Target, a bacterial zinc finger DksA/TraR C4-type domain-containing protein: MTKKEKNAYQKTLLDQKEKIVKKLSQLNRESKEVETDIAQDVVDKAESSYTKEFLLSLSNAERRQLSLIDDALRRLKTKEFGICQMCAKPIGMKRLGALPWTPYCIDCQQKKEEEKA

Starting design, an 80-residue minibinder: SEEQRIRDAMEILSSIILFMKELNTAEGGPRAERGIAMLREAKRLVEQKRLDEAKAIMRRVMRENPAVAAGKEVFDRYFG

Co-folded model of the target and the binder:
Amino acid sequence: MTKKEKNAYQKTLLDQKEKIVKKLSQLNRESKEVETDIAQDVVDKAESSYTKEFLLSLSNAERRQLSLIDDALRRLKTKEFGICQMCAKPIGMKRLGALPWTPYCIDCQQKKEEEKA
Amino acid sequence: SEEQRIRDAMEILSSIILFMKELNTAEGGPRAERGIAMLREAKRLVEQKRLDEAKAIMRRVMRENPAVAAGKEVFDRYFG
Repeated sequence: MTKKEKNAYQKTLLDQKEKIVKKLSQLNRESKEVETDIAQDVVDKAESSYTKEFLLSLSNAERRQLSLIDDALRRLKTKEFGICQMCAKPIGMKRLGALPWTPYCIDCQQKKEEEKA
Repeated sequence: SEEQRIRDAMEILSSIILFMKELNTAEGGPRAERGIAMLREAKRLVEQKRLDEAKAIMRRVMRENPAVAAGKEVFDRYFG
């Protein structure tokens, strides 16, 4: 993966993360200095170090997507990005472009969803 | 080729459907169910080579479901 491709994936992941994190700063405009600092600190770290209070303010879907995004950012720092974490095969390029946070190829993701039925 | 564009569209749509199902088990709701049903219709349209109609449905789903909005940009790039 080229440096340009890595930077493009990183930008997409961070943009999506910011959409989730921005919710916190919009909810607490009276306490701008404190709440803004917490939200900014979360964005700036790029690591998955969140307070329990922040995580409890998110919906289940938001927490799931945030977890997926942070794991994908970690994989970008290694050679794991774009490799299915279940079967070790490459994730399809169109799938990865649409969902850069996905840890699984489409076949493995489909298998996991069928197991929930 | 047209075959490749159809395969690419199917991969993108199937991927988004699976992700919305994953999020639906975490949160659920009529909006997510409606979005999944609309994307299944878009897949049927792609199979019929009606790509412009599928694109229109996908734009509406992305507008209503921000969690998958990144997929719209990729879809538009390959079908725009």

The site is largely helical and rich in basic side chains. It includes target Asn60, Ala61, Arg64 and Gln65, a stretch from Lys94 and Arg95 to the hydrophobic Leu99 and Trp101, and a helix running from Ile106 to Lys116. The starting binder meets it mainly through helix 1, with further contacts from helix 4 and the preceding loop. All structures and outcomes described here are computed by a model, and none is measured. Each round makes a change to the running best, which is initially the starting design.

## Round 1: Leu23Glu

Leu23Glu replaces a leucine in binder helix 1 that rests against target Ala61 and Arg64. The change is predicted to weaken binding and is not kept. Glu23 hardly reaches either residue, and binder Ala26 loses its packing and backbone hydrogen bond with target Asn60, although binder Glu22 gains a hydrogen bond to target Gln109. A nonpolar side chain probably seats this end of the helix better, despite the nearby positive charge.

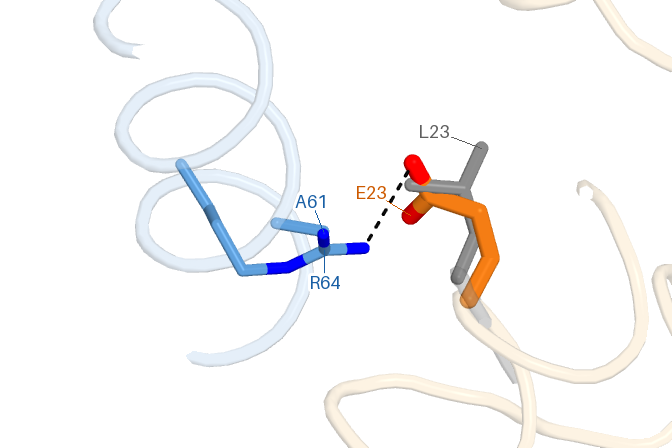
Leu23Glu beside target Ala61 and Arg64, with the old side chain in gray, the new one in orange and target residues in blue. Throughout, dashed lines are the polar contacts of just the one model drawn; a bond that most other predictions lack is treated as absent in the text.

## Round 2: Ser15Asp

Binder Ser15, midway along helix 1, lies against target Arg95 and forms a hydrogen bond with it. With Ser15Asp, predicted affinity is much lower, and the serine stays. The model cannot place the variant reliably. Although aspartate could in principle pair with arginine, the position may have room only for a small group such as the serine hydroxyl.

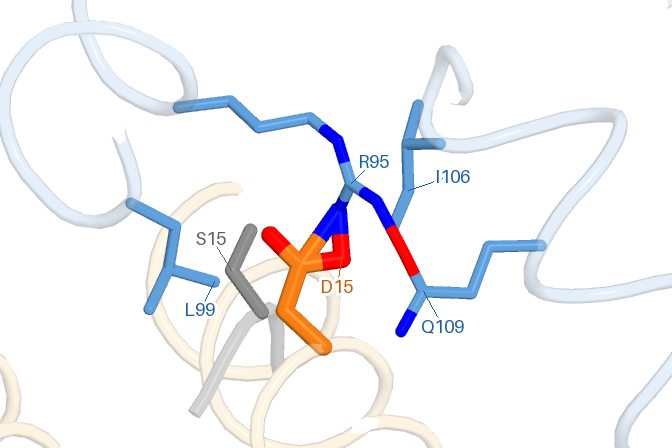
Ser15Asp with target Arg95, Leu99, Ile106 and Gln109.

## Round 3: Tyr78His

Tyr78His puts a smaller ring in binder helix 4, where tyrosine leans on target Lys94. Predicted binding is essentially unchanged, and the running best stands. His78 only grazes Lys94, which suggests that the tyrosine's contact with this lysine contributes little.

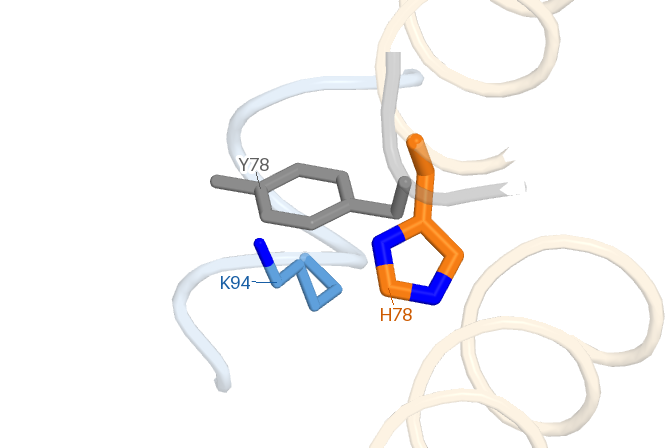
Tyr78His next to target Lys94.

## Round 4: Asp8Leu

Asp8Leu alters a residue early in binder helix 1 that both packs against target Lys94 and forms a salt bridge with it. The change is computed to be strongly unfavorable and is discarded. No dependable bound arrangement emerges. Leucine is close to aspartate in size but cannot pair with the lysine's amino group, so loss of the salt bridge is a likely cause.

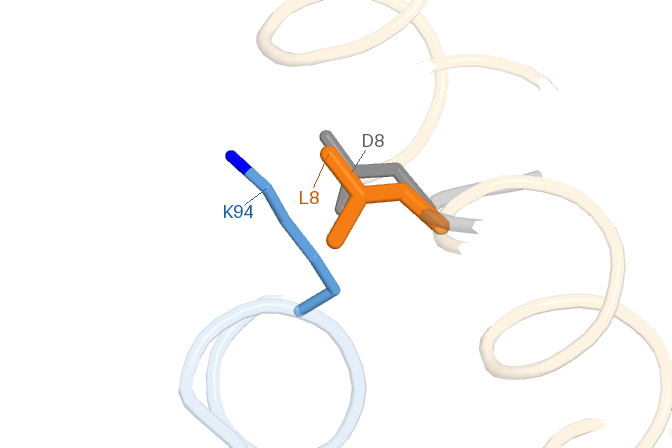
Asp8Leu near target Lys94, with the variant superimposed on the earlier design's pose.

## Round 5: Ala67Thr

Binder Ala67, in the loop before helix 4, hydrogen bonds to target Gln65 through its backbone. Ala67Thr is expected neither to help nor to hurt, and it is not carried forward. Thr67 retains the bond and adds packing against Gln65. A backbone bond is available to either residue, and the extra contact appears to be worth little.

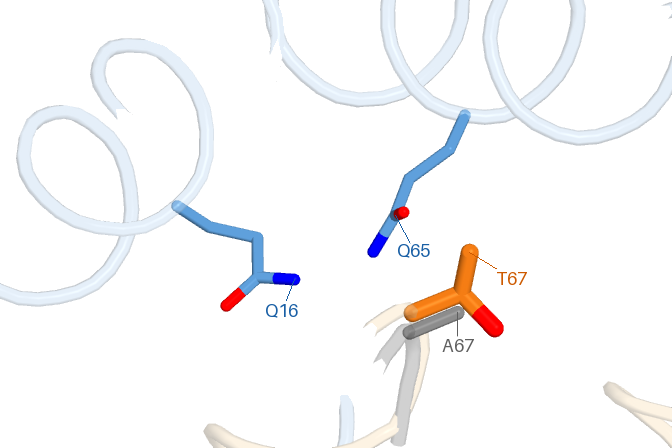
Ala67Thr with target Gln16 and Gln65.

## Round 6: Glu22Asn

Glu22Asn exchanges an acid in binder helix 1, salt-bridged to target Arg64, for a shorter, neutral amide. By the model, the variant is far less likely to bind, so it is dropped. Asn22 forms a hydrogen bond to target Glu113 in place of the salt bridge. Binder Glu11 also loses its hydrogen bond to the backbone of target Arg95, and the backbone of binder Ala26 loses its bond to target Asn60. The charge pair with Arg64 may therefore help to position much of the helix.

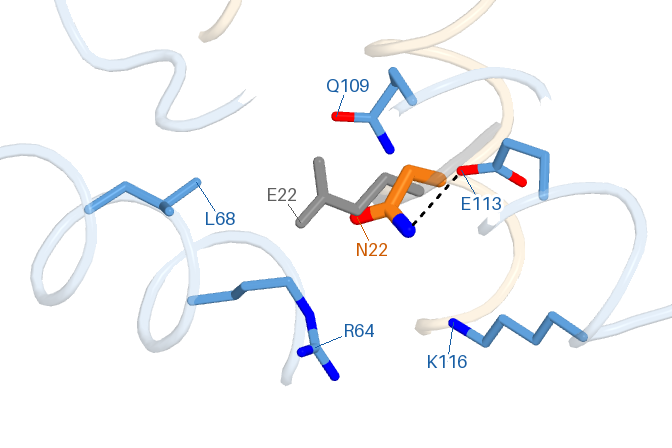
Glu22Asn among target Arg64, Leu68, Gln109, Glu113 and Lys116.

## Round 7: Leu18Phe

In binder helix 1, Leu18 nestles against target Ile106, Gln109, Gln110 and Glu113. Leu18Phe is predicted to weaken binding greatly, and leucine is retained. The modelled complex is too uncertain for new contacts to be assigned. Both residues are hydrophobic, so the difficulty is plausibly one of shape, with the larger, rigid ring fitting poorly against the target helix.

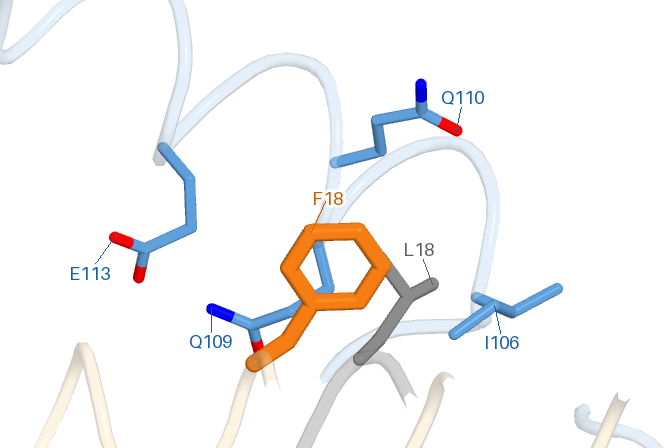
Leu18Phe with target Ile106, Gln109, Gln110 and Glu113.

## Round 8: Gly71Ser

Gly71Ser adds a small polar side chain in binder helix 4, where glycine makes only marginal contact with target Ala98. The change is computed to be neutral and is not adopted. Ser71 is just as loosely associated with Ala98, so neither residue seems to take much part in the interface.

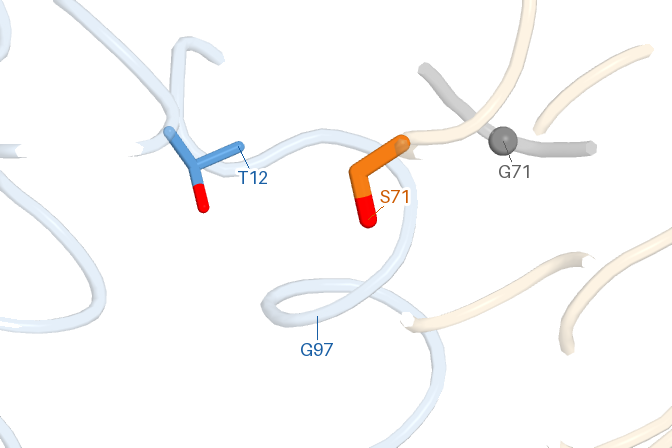
Gly71Ser with target Thr12 and Gly97, the old binder superimposed on the new pose.

## Round 9: Phe19Ala

Phe19Ala removes a ring in binder helix 1 that lies against target Gln65, Leu99 and Trp101. Predicted affinity is lower, and the phenylalanine stays. Ala19 still touches Leu99 and Trp101 but not Gln65, while binder Leu23 picks up contacts with Gln65 and Trp101. The backbones of binder Ala26 and Pro66 lose their hydrogen bonds to target Asn60 and Gln16, respectively, and binder Ala70 parts from Trp101. The ring probably fills this hydrophobic patch in a way that rearranged neighbors can only partly replace.

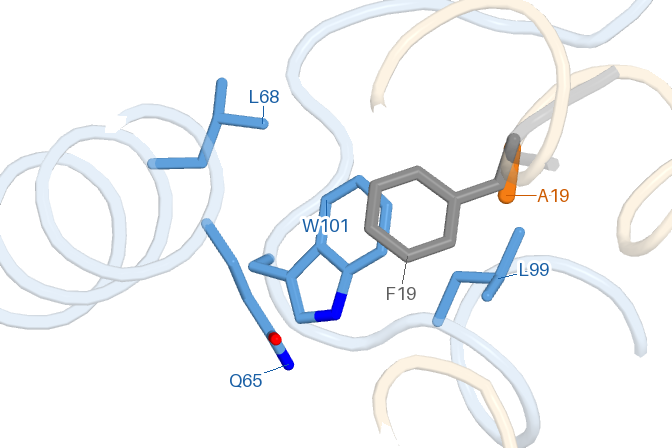
Phe19Ala with target Gln65, Leu68, Leu99 and Trp101.

## Round 10: Ile12Leu

Binder Ile12, a turn beyond Asp8 in helix 1, also contacts target Lys94. Ile12Leu, which shifts the side chain's branch point, is expected to hurt binding and is set aside. Leu12 merely brushes target Lys94 and Ala98, and binder Glu11 loses its hydrogen bond to the backbone of target Arg95. Branching close to the main chain may give isoleucine a closer fit to the lysine's aliphatic stem.

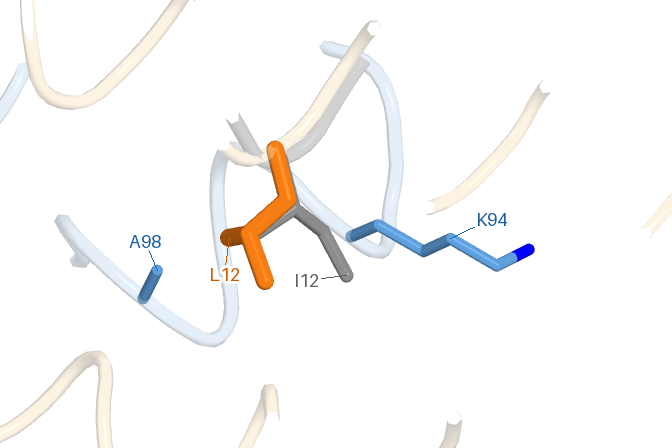
Ile12Leu beside target Lys94 and Ala98.

## Round 11: Asp8Trp

Asp8Trp places a large aromatic residue at the binder position that packs and pairs with target Lys94. The model finds this variant much less likely to bind, and it is not kept. Its placement on the target is unresolved. Leucine and tryptophan differ widely in size yet fare alike, which points to the missing negative charge as the shared problem.

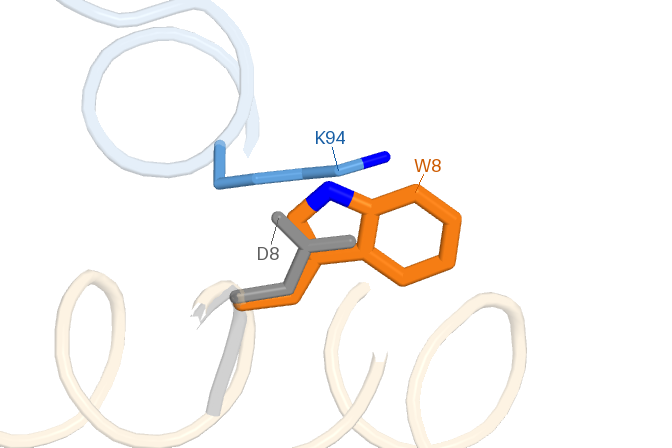
Asp8Trp near target Lys94, with the variant overlaid on the earlier design's pose.

## Round 12: Ser15Trp

Ser15Trp substitutes an indole for the binder hydroxyl that sits against target Arg95 and hydrogen bonds to it. The change is computed to be highly unfavorable, leaving the running best as it is. The model settles on no trustworthy binding geometry. Crowding is a reasonable inference, since so large a group could hold the middle of helix 1 away from the target.

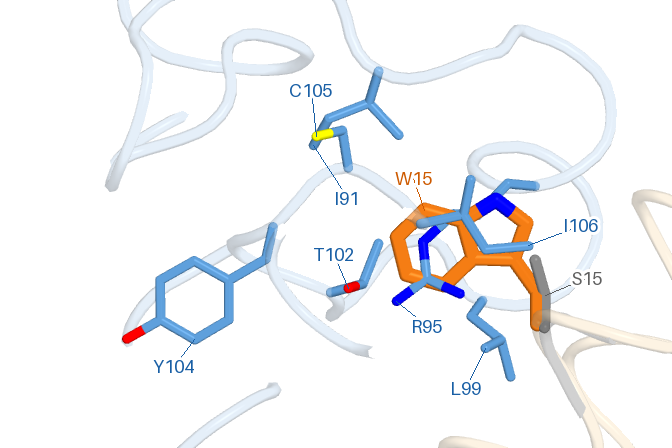
Ser15Trp overlaid on the earlier design's pose, with target residues including Arg95, Leu99, Tyr104 and Ile106.

## Round 13: Glu22Asp

Glu22Asp shortens the binder side chain that pairs with target Arg64 while preserving its charge. Predicted affinity is about the same, and glutamate remains in the running best. Asp22 keeps the Arg64 salt bridge and adds one to target Lys116, but it also approaches the like charge of target Glu113, which may cancel the gain. Comparison with the similarly sized asparagine suggests that charge matters more than length here.

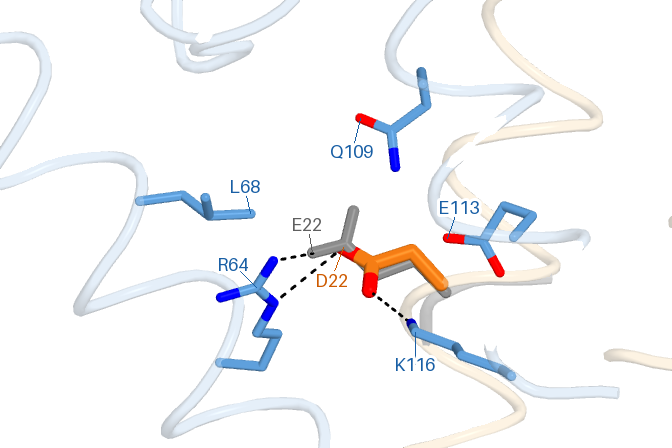
Glu22Asp among target Arg64, Leu68, Gln109, Glu113 and Lys116.

## Round 14: Pro30Gln

Binder Pro30 lies in helix 2 and has no persistent contact with the target. Pro30Gln is predicted to strengthen binding, and the variant becomes the running best. Gln30 makes no lasting contact either, but binder Glu27 gains a hydrogen bond to the backbone of target Ala61. The effect is presumably indirect: replacing a conformationally restricted proline may let the junction of helices 1 and 2 settle against the target.

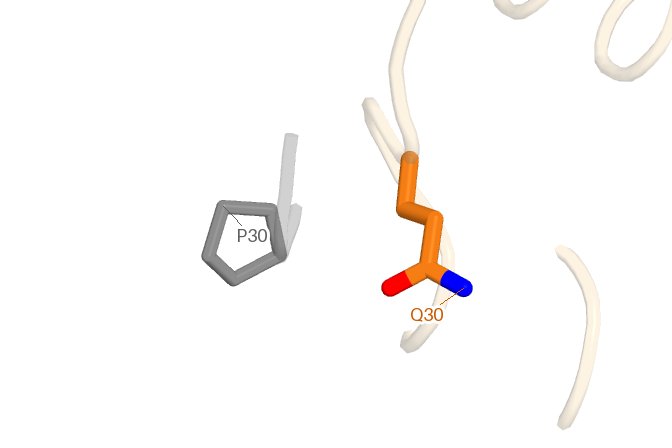
Pro30Gln, with the old binder superimposed on the new pose and no target residue near enough to be drawn.

## Round 15: Ser15Phe

Ser15Phe, made in the design that now carries Gln30, replaces the helix 1 serine that contacts and hydrogen bonds to target Arg95. It is expected to hurt binding severely and is rejected. The model gives no reliable picture of the complex. Aspartate, tryptophan and phenylalanine are all larger than serine and all lack its hydroxyl, so limited space, a specific hydrogen bond or both could account for the results.

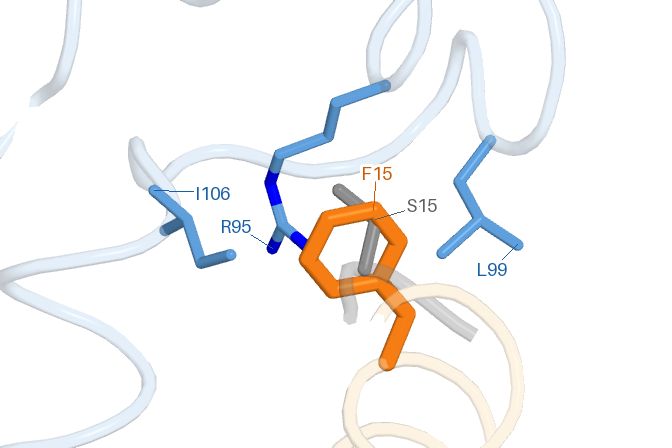
Ser15Phe with target Arg95, Leu99 and Ile106.

## Round 16: Glu22Asn

Glu22Asn is now made in the Gln30 background, again neutralizing the binder's salt-bridge partner for target Arg64. Predicted affinity falls far below that of the running best, and the change is dropped. Asn22 lies against target Glu113 and hydrogen bonds to it, while binder Ala26 again loses its backbone bond to target Asn60. The recurrence supports the view that a neutral hydrogen bond cannot stand in for the charge pair.

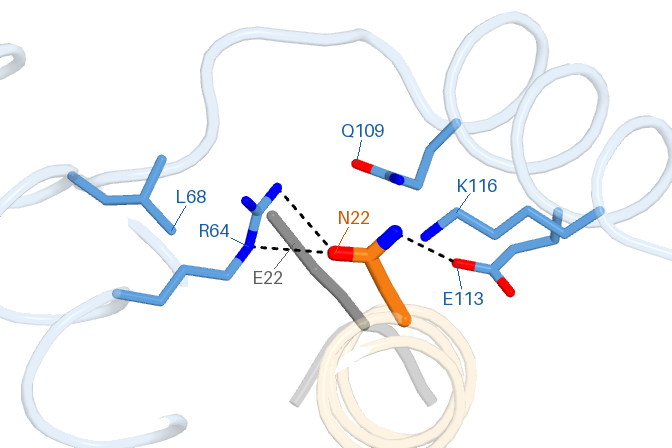
Glu22Asn with target Arg64, Leu68, Gln109, Glu113 and Lys116.

## Round 17: Lys21Ile

Lys21Ile puts a branched, nonpolar residue in binder helix 1, where lysine only skims target Glu113. The change is computed to be strongly favorable and joins Gln30 in the running best. Ile21 packs against Glu113. Elsewhere, binder Lys43 gains a hydrogen bond to target Gln110, and binder Glu73 gains a hydrogen bond to target Gln16 and a salt bridge to target Lys19. In exchange, binder Leu23 leaves target Arg64, and binder Pro66 and Ala67 lose their backbone bonds to target Gln16 and Gln65.

The lysine forms no salt bridge with Glu113, so its charge may offer little at an otherwise basic site. Isoleucine probably gives the glutamate's methylene groups a firmer surface, and the distant gains and losses suggest that the binder also shifts on the target.

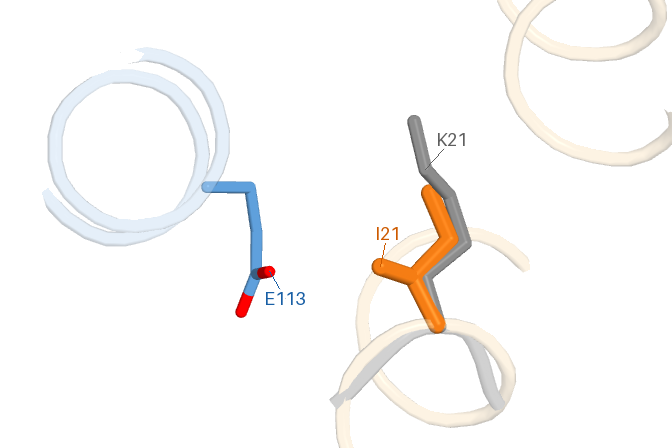
Lys21Ile beside target Glu113.

## The final design and what the target favors

The best design overall carries Pro30Gln and Lys21Ile: SEEQRIRDAMEILSSIILFMIELNTAEGGQRAERGIAMLREAKRLVEQKRLDEAKAIMRRVMRENPAVAAGKEVFDRYFG

Its predicted affinity is much higher than that of the starting design, and its interface is modelled with confidence.

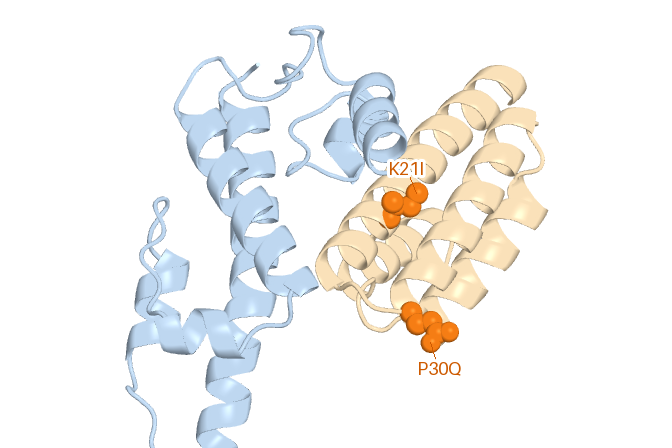
The whole final complex, with the target in pale blue, the binder in pale orange and the side chains changed by Lys21Ile and Pro30Gln as orange spheres.

The predictions favor a binder whose helix 1 presents acids to the target's basic residues, with closely fitted side chains between them. Binder position 8 favors aspartate opposite target Lys94, and position 22 accepts glutamate or aspartate opposite target Arg64. Between these, the preferred binder residues are isoleucine at 12 against target Lys94, a small serine at 15 bonded to target Arg95, leucine at 18 against target Gln109 and Gln110, and phenylalanine at 19 over target Leu99 and Trp101. Nonpolar residues are favored over the charged ones tried at binder positions 21 and 23, which face target Glu113 and Ala61. Just outside the interface, glutamine is preferred to proline at 30.

Binder helix 4 adds contacts through Glu73, Val74, Arg77 and Tyr78, although the modest changes tried in and near it, at 67, 71 and 78, make little computed difference. The changes to avoid in the binder, by the model, are above all removing the charge at 8 or 22, enlarging Ser15 and putting a bulky ring at 18. Moving the branch at 12, trimming the ring at 19 and introducing an acid at 23 carry smaller but clear predicted costs.